# A nanobody against Legionella acylphosphatase

The starting design was a 123-residue nanobody set against a largely helical face of acylphosphatase from Legionella pneumophila. Nothing was measured in a laboratory: all structures and outcomes were computed.

Target sequence: MTKELCMRCYISGRVQGVWFRASAKKLAEQLMISGWARNLADGRVEVFACGKEDKLEEFYTWLQKGPLNARVDVCTRENLPWEDYISFDVL

Starting design: EVQLVESGGGLVQPGRSLTLSCAASGFTVSTALMGWYRQAPGKQRELVAVIYLLLAEYADSVKGRFTISRDNAKNSIYLQMNSLRPEDTALYYCAKWPEGWGTGTATAGFAYWGQGTQVTVSS

Predicted structure:
Amino acid sequence: MTKELCMRCYISGRVQGVWFRASAKKLAEQLMISGWARNLADGRVEVFACGKEDKLEEFYTWLQKGPLNARVDVCTRENLPWEDYISFDVL
Amino acid sequence: EVQLVESGGGLVQPGRSLTLSCAASGFTVSTALMGWYRQAPGKQRELVAVIYLLLAEYADSVKGRFTISRDNAKNSIYLQMNSLRPEDTALYYCAKWPEGWGTGTATAGFAYWGQGTQVTVSS
């Protein structure tokens, strides 16, 4: 059975105002990843993503670069137990 | 060993087209985060196109004129450049970003690059 789990990522750099959350949603939908992305008041983006382990690896690879106009300085990841979400939402 | 070999550059007149190729070895392009940079004399490198899985993105300066694509069977990516302008004159580099885990990742310019292929657009 393919392992399913969640991860929480905190992404810092020039990552707000560059379509980060919208681009993340588009890719998450292609990877059948659920969860959400939100801007934090300190300038970071927070991503909570749930899916199959191999798809989370593909998503995390992208999060470390971000959309074309973003500059990701740091991307941290914590794996977490599965949680049920019906879609990937921009908050 | 990651290797990227760019080709297809040349001297062309404004309004014409070129297709750049990047042959990759040491990894599979189908699952790689890849793109094209360009650098004109005296300017910083500019990321002009990125491809990853089903996602493609373009710099505003090339939207509608350039198309990035992938041929998994040839383990290659391409840049179709239409309606070329003198300001597109630059050395064009194919790039690959690493897969990775943890903190401190590659926005500090960590990517593999090839040798580049020169595109010159002039009358």

Residues were numbered sequentially along each chain, not by an antibody scheme. The binder's CDR2 supplied much of the interface. Its Tyr52 lay against target Leu27, Glu58, Thr61 and Trp62 and hydrogen-bonded to the Glu58 backbone. Beside it, binder Leu53 met target Leu31 and Glu58, and binder Leu55 met target Lys26 and Trp62.

In a neighbouring target loop, Leu68 rested against the binder's Val50 and framework Leu47. Binder Glu57 covered target Pro67 and Leu68 and hydrogen-bonded to the latter's backbone. Binder Leu33 in CDR1 and Trp97 in CDR3 both leaned on target Lys65. Each variant was made from the best design so far, the incumbent, and compared with it.

## Around target Leu68, Thr76 and Lys65

The A59Y variant seemed, in the prediction, to bind the target less strongly than the incumbent. Binder Ala59 in CDR2 had only grazed target Leu68, and with tyrosine there the complex could not be modelled reliably. A large, rigid ring may have been hard to fit beside this target loop.

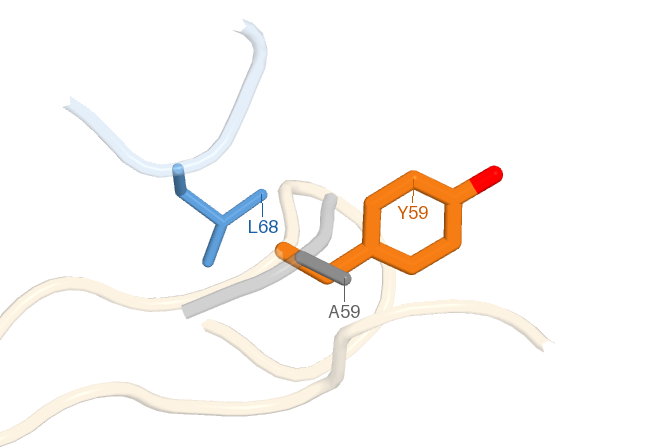
The A59Y site with target Leu68, showing the old side chain in gray, the new one in orange and the target in blue. The close-ups each come from a single predicted structure, whose polar contacts are dashed; the discussion ignores those that don't recur across predictions.

With G104D, predicted binding weakened. Binder Gly104 in CDR3 had made no consistent contact, whereas the aspartate lay against Thr76 on a target strand. An added contact was therefore no guarantee of improvement. Glycine allows backbone shapes that other residues disfavor, and losing that freedom, or adding a charge, may have cost more than the contact repaid.

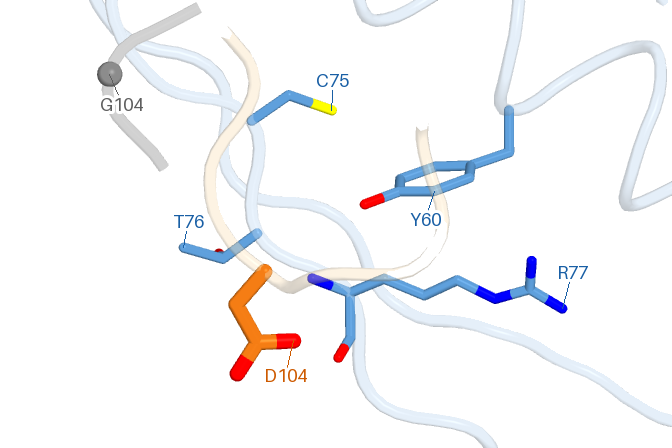
G104D with target Tyr60, Cys75, Thr76 and Arg77, the old binder laid onto the new pose.

In comparison to the incumbent, the binder carrying W97E showed a loss of predicted affinity. Binder Trp97 had rested on target Lys65, and the variant had no dependable placement. Glutamate might look a natural partner for lysine, but much of a lysine side chain is hydrocarbon, which the broad indole ring probably covered better than a small acid could.

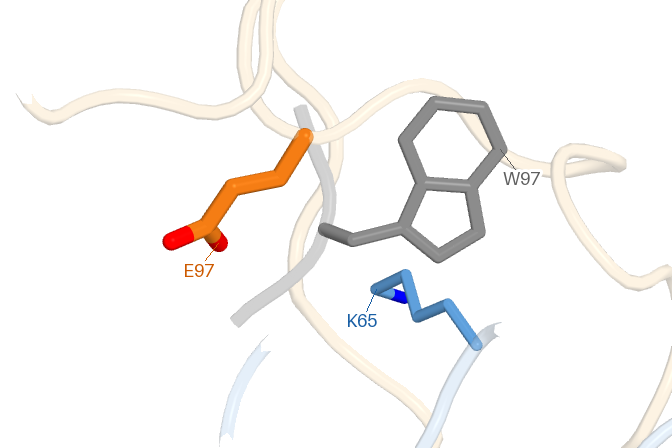
The W97E site with target Lys65.

## CDR2 and CDR3 along the target helices

According to the structural model, L53M/A59W/W101E/T107E decreased binding. In CDR2, Leu53 had sat against target Leu31 and Glu58, and Ala59 had brushed target Leu68. In CDR3, Trp101 had lightly touched target Glu57, Tyr60, Gln64 and Arg77, and Thr107 had just reached target Asp73. No trustworthy complex emerged. The aromatic residue at binder position 59 recalled A59Y, but the loss could not be assigned to any one mutation.

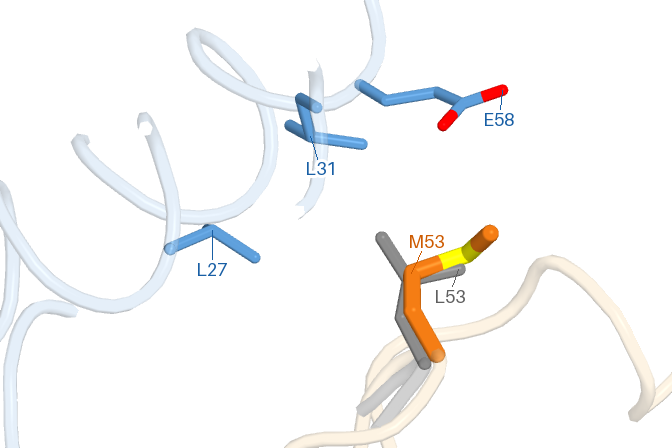
The L53M site with target Leu27, Leu31 and Glu58.

For this binder, L54Y was predicted to be about binding-neutral. Leu54 in CDR2 had skimmed target Gln30, and tyrosine made fuller contact with it. Elsewhere, binder Ala108 gained contact with target Val72, while binder Leu55 lost target Trp62. These changes may have offset one another, and the starting design remained the incumbent.

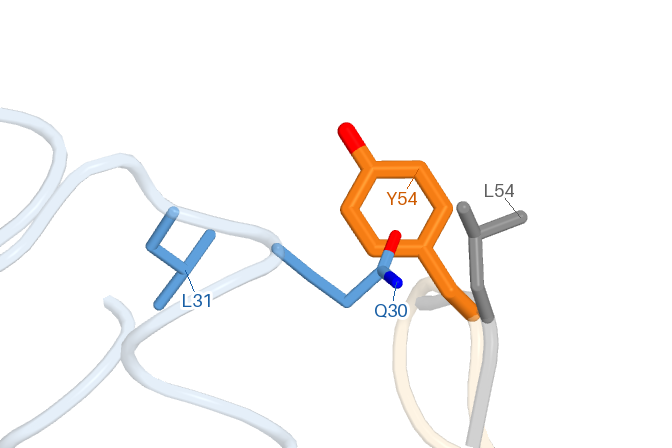
The L54Y site with target Gln30 and Leu31.

As modelled, the E99A variant seemed to bind far more strongly than the incumbent, and it was carried forward. Both glutamate and alanine at this CDR3 position made only glancing contact with target Thr61, although binder Thr103 now settled against target Arg77. The local contacts did not explain so large a gain. One possibility was that the glutamate had been poorly hydrated at the interface, or repelled by Glu57 and Glu58 on the same target helix as Thr61.

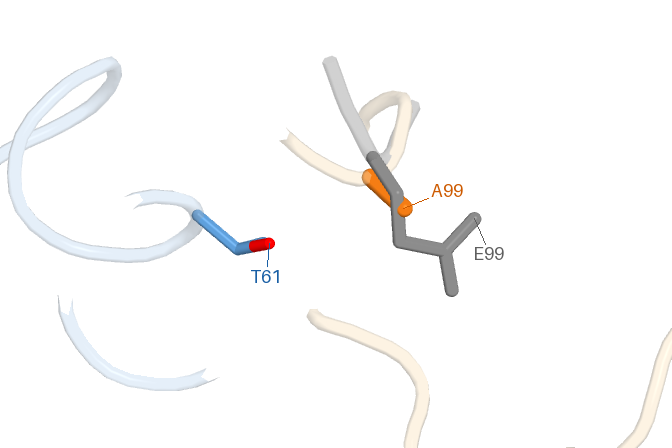
The E99A site with target Thr61.

With Y52W/L55Q/G102D/T105N, predicted binding weakened sharply, and the binder could not be placed with confidence. Binder Tyr52 had bridged the target helices, with Leu55 alongside on target Lys26 and Trp62. In CDR3, the Gly102 backbone had hydrogen-bonded to target Arg77, and Thr105 had lain against target Thr76. Tryptophan is bulkier than tyrosine and lacks its hydroxyl, and glutamine is more polar than leucine, but any of the mutations could have contributed.

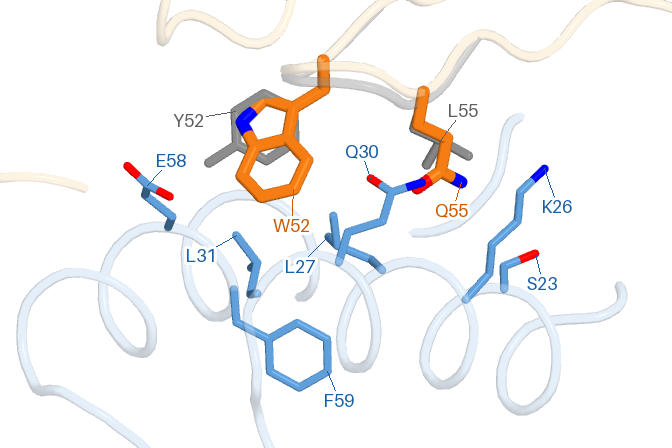
Y52W/L55Q with target Ser23, Lys26, Leu27, Gln30, Leu31, Glu58 and Phe59, the variant laid onto the earlier design's pose.

Compared with the incumbent, the binder carrying L53N showed a large loss of computed affinity. Binder Leu53 had nestled against target Leu31 and Glu58, and the variant gave no reliable pose. Asparagine is branched like leucine but ends in a polar amide. The result suggested that this site needed a nonpolar partner for the target leucine and the hydrocarbon stem of the glutamate.

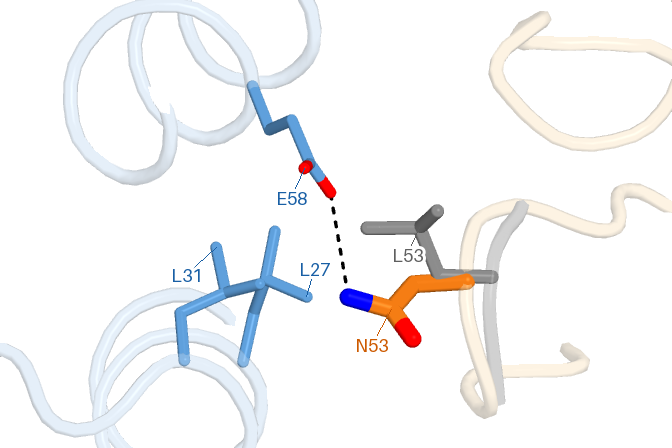
The L53N site with target Leu27, Leu31 and Glu58.

## CDR3 at the target strand

According to the structural model, T105Q decreased binding. Binder Thr105 had rested on target Thr76, whereas glutamine only brushed target Cys75. Its neighbours were affected too: binder Gly102 lost its backbone hydrogen bond to target Arg77, and binder Thr103 lost contact with target Arg77 and Asn79. Threonine is short, beta-branched and suited to extended backbones, so it may have helped hold this stretch along the strand.

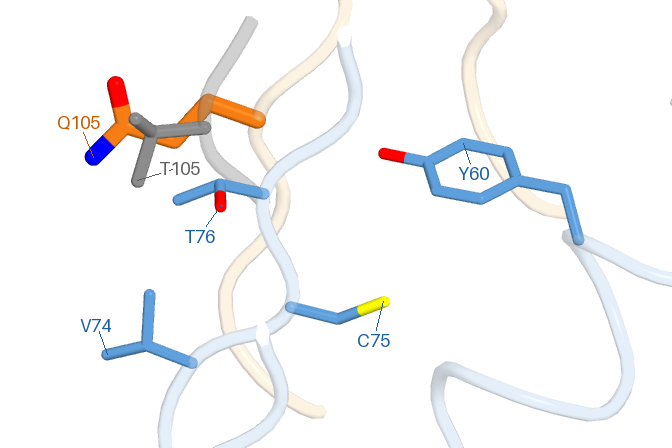
The T105Q site with target Tyr60, Val74, Cys75 and Thr76.

## Around the helix bearing target Thr61 and Lys65

For this binder, L33G was predicted to hinder binding severely. Leu33 in CDR1 had pressed against target Lys65, and without its side chain no convincing complex was found. Glycine probably left a gap and may also have loosened the loop. Together with W97E, this suggested that the target lysine favored substantial side chains around it.

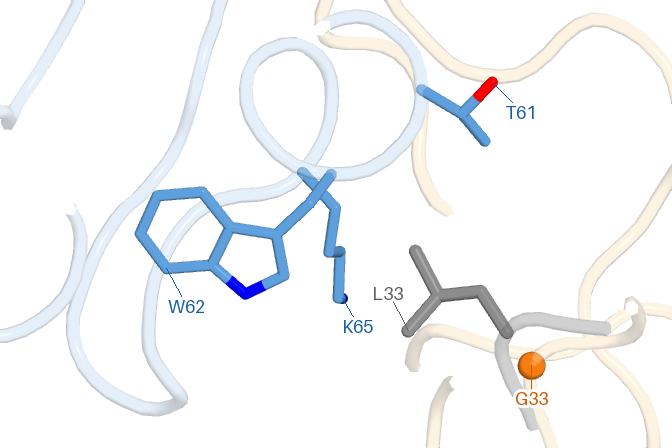
The L33G site with target Thr61, Trp62 and Lys65.

The A99T variant seemed, by computation, to bind about as strongly as the incumbent, so alanine stayed. Threonine at this binder position just grazed target Thr61, as alanine had. Since both small, uncharged residues served, the earlier gain more likely came from removing glutamate than from anything peculiar to alanine.

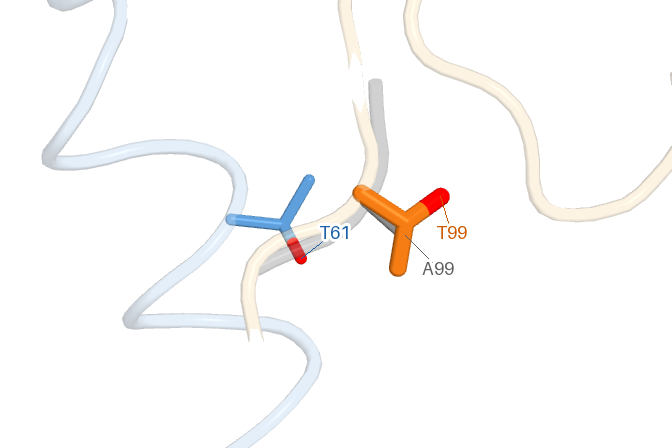
The A99T site with target Thr61.

With W101T, predicted binding improved, and the mutation joined E99A in the incumbent. Binder Trp101 had made only light contact with target Glu57, Tyr60 and Gln64, and threonine did the same, so the contacts offered no explanation. A large ring with little to lie against may have suited this part of CDR3 less well than a compact, polar side chain.

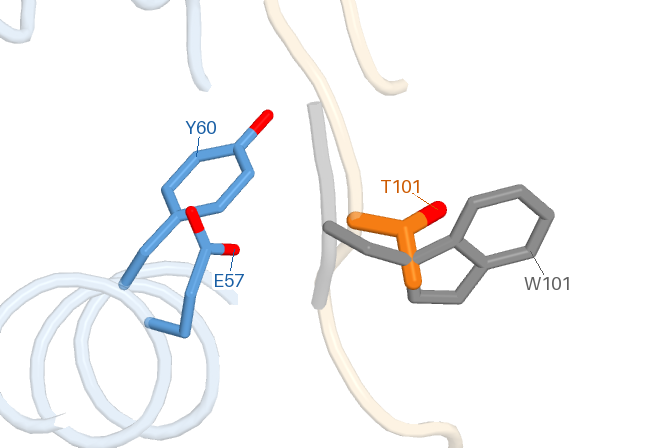
The W101T site with target Glu57 and Tyr60.

In comparison to the incumbent, the binder carrying L55T/Y58N/W97L/A106L showed a steep loss of predicted affinity. Binder Leu55 had contacted target Lys26, Tyr58 in CDR2 had skimmed target Leu68, and binder Trp97 had covered target Lys65. Ala106 in CDR3 had met target Gln64 and shared a backbone hydrogen bond with target Cys75. The variant's placement was uncertain. Shrinking the side chains beside the target lysines was one plausible cause, but no mutation was isolated.

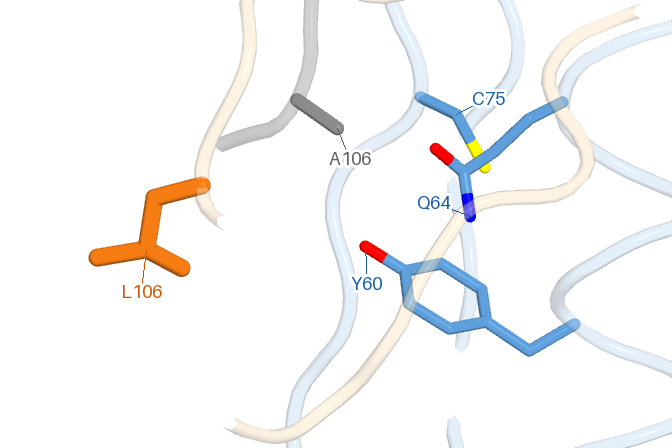
A106L with target Tyr60, Gln64 and Cys75, the variant laid onto the earlier design's pose.

According to the structural model, L33Y/L54F/A59L/G100S increased binding, and all four mutations were carried forward. Binder Tyr33 kept leucine's contact with target Lys65, reached target Trp62 and hydrogen-bonded to the backbone of target Gly66. Binder Phe54 only brushed target Gln30, which Leu54 had contacted more fully in the incumbent. Binder Leu59 touched target Leu68 as lightly as alanine had. The backbone hydrogen bond at binder position 100 moved from target Thr61 to Gln64.

Elsewhere, binder Val50 and Ala99 gained contact with target Leu68 and Thr61, respectively, while binder Gly102 lost its hydrogen bond to target Arg77. Tyr33 offered an appealing explanation, with a ring for packing and a hydroxyl for hydrogen bonding, but the credit belonged to the set as a whole.

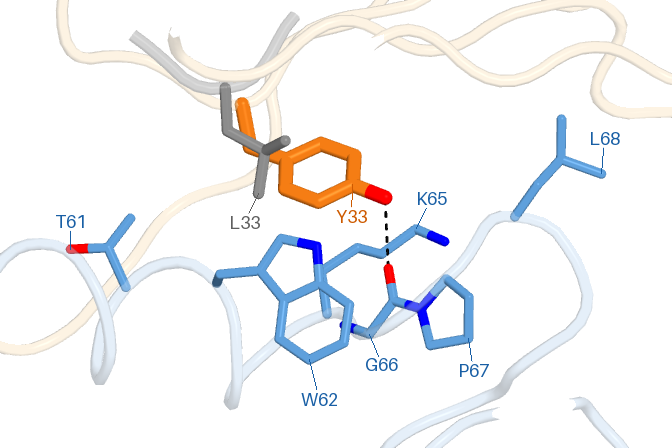
The L33Y site with target Thr61, Trp62, Lys65, Gly66, Pro67 and Leu68.

## CDR3 between helix and strand

For this binder, G102D was predicted to hinder binding greatly. Binder Gly102 had lightly touched target Glu57, Tyr60 and Arg77, and aspartate kept only the faint contact with Tyr60. Binder Ala99 also lost its packing against target Thr61, binder Ser100 its hydrogen bond to target Gln64, and binder Thr103 its contact with target Asn79. No salt bridge to the arginine appeared. The loop may have needed glycine's flexibility, or the new charge may have been repelled by target Glu57.

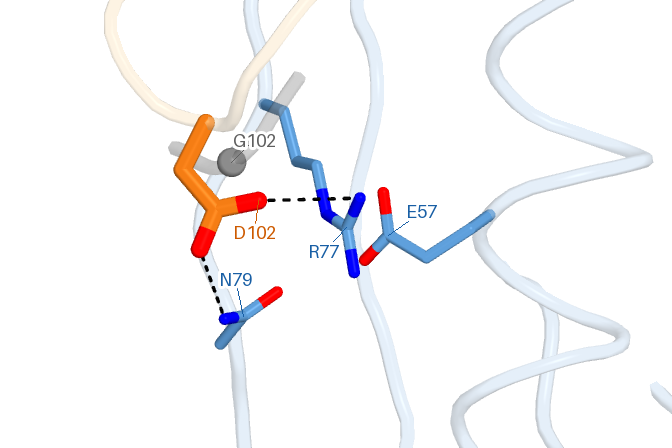
The G102D site with target Glu57, Arg77 and Asn79.

The A106Y variant seemed, in the model, to bind about as strongly as the incumbent and was not kept. Like alanine, binder Tyr106 contacted target Gln64 and paired with the backbone of target Cys75. It also lay against Cys75, while binder Ala99 lost its packing against target Thr61. The position evidently had room for a ring, which made bulk at this site an unlikely explanation for the earlier loss involving A106L.

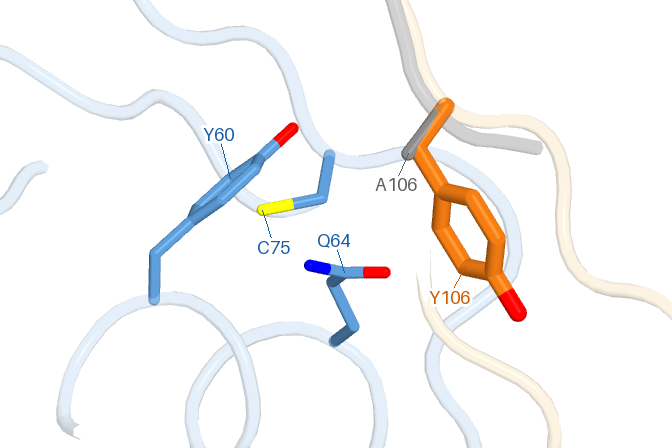
The A106Y site with target Tyr60, Gln64 and Cys75.

## The interface as a whole

The best design carried L33Y/L54F/A59L/E99A/G100S/W101T. It ranked far above the start in predicted binding, and its interface was modelled with confidence.

Final design: EVQLVESGGGLVQPGRSLTLSCAASGFTVSTAYMGWYRQAPGKQRELVAVIYLFLAEYLDSVKGRFTISRDNAKNSIYLQMNSLRPEDTALYYCAKWPASTGTGTATAGFAYWGQGTQVTVSS

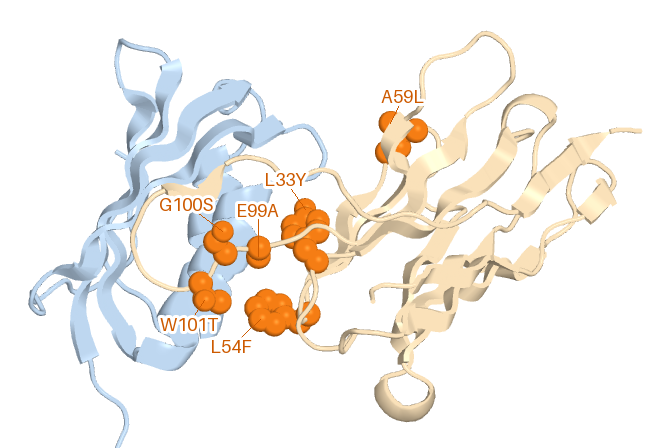
The whole final complex, with the target in pale blue, the binder in pale orange and the side chains that differ from the start as orange spheres.

On the target helices, the predictions favored nonpolar and aromatic side chains. Binder Tyr52 lay at the centre, with Leu55 on target Lys26 and Leu27, although neither binder residue was mutated alone. The evidence was more direct for leucine at binder position 53, tryptophan at 97 and a substantial side chain at 33, where the best design had tyrosine. Binder Leu47, Val50 and Glu57 held target Leu68.

Along the target strand, the predictions favored backbone pairing, with binder Gly104, Ala106 and Ala108 hydrogen-bonded to target Arg77, Cys75 and Asp73, respectively. The preferred CDR3 had a small, uncharged residue at 99, threonine at 101 and 105, and glycine at 102 and 104. Tyrosine at binder position 54 or 106 was tolerated without benefit. The predictions disfavored acidic side chains at binder positions 97, 99, 102 and 104, asparagine at 53, glutamine at 105, glycine at 33 and probably aromatic rings at 59.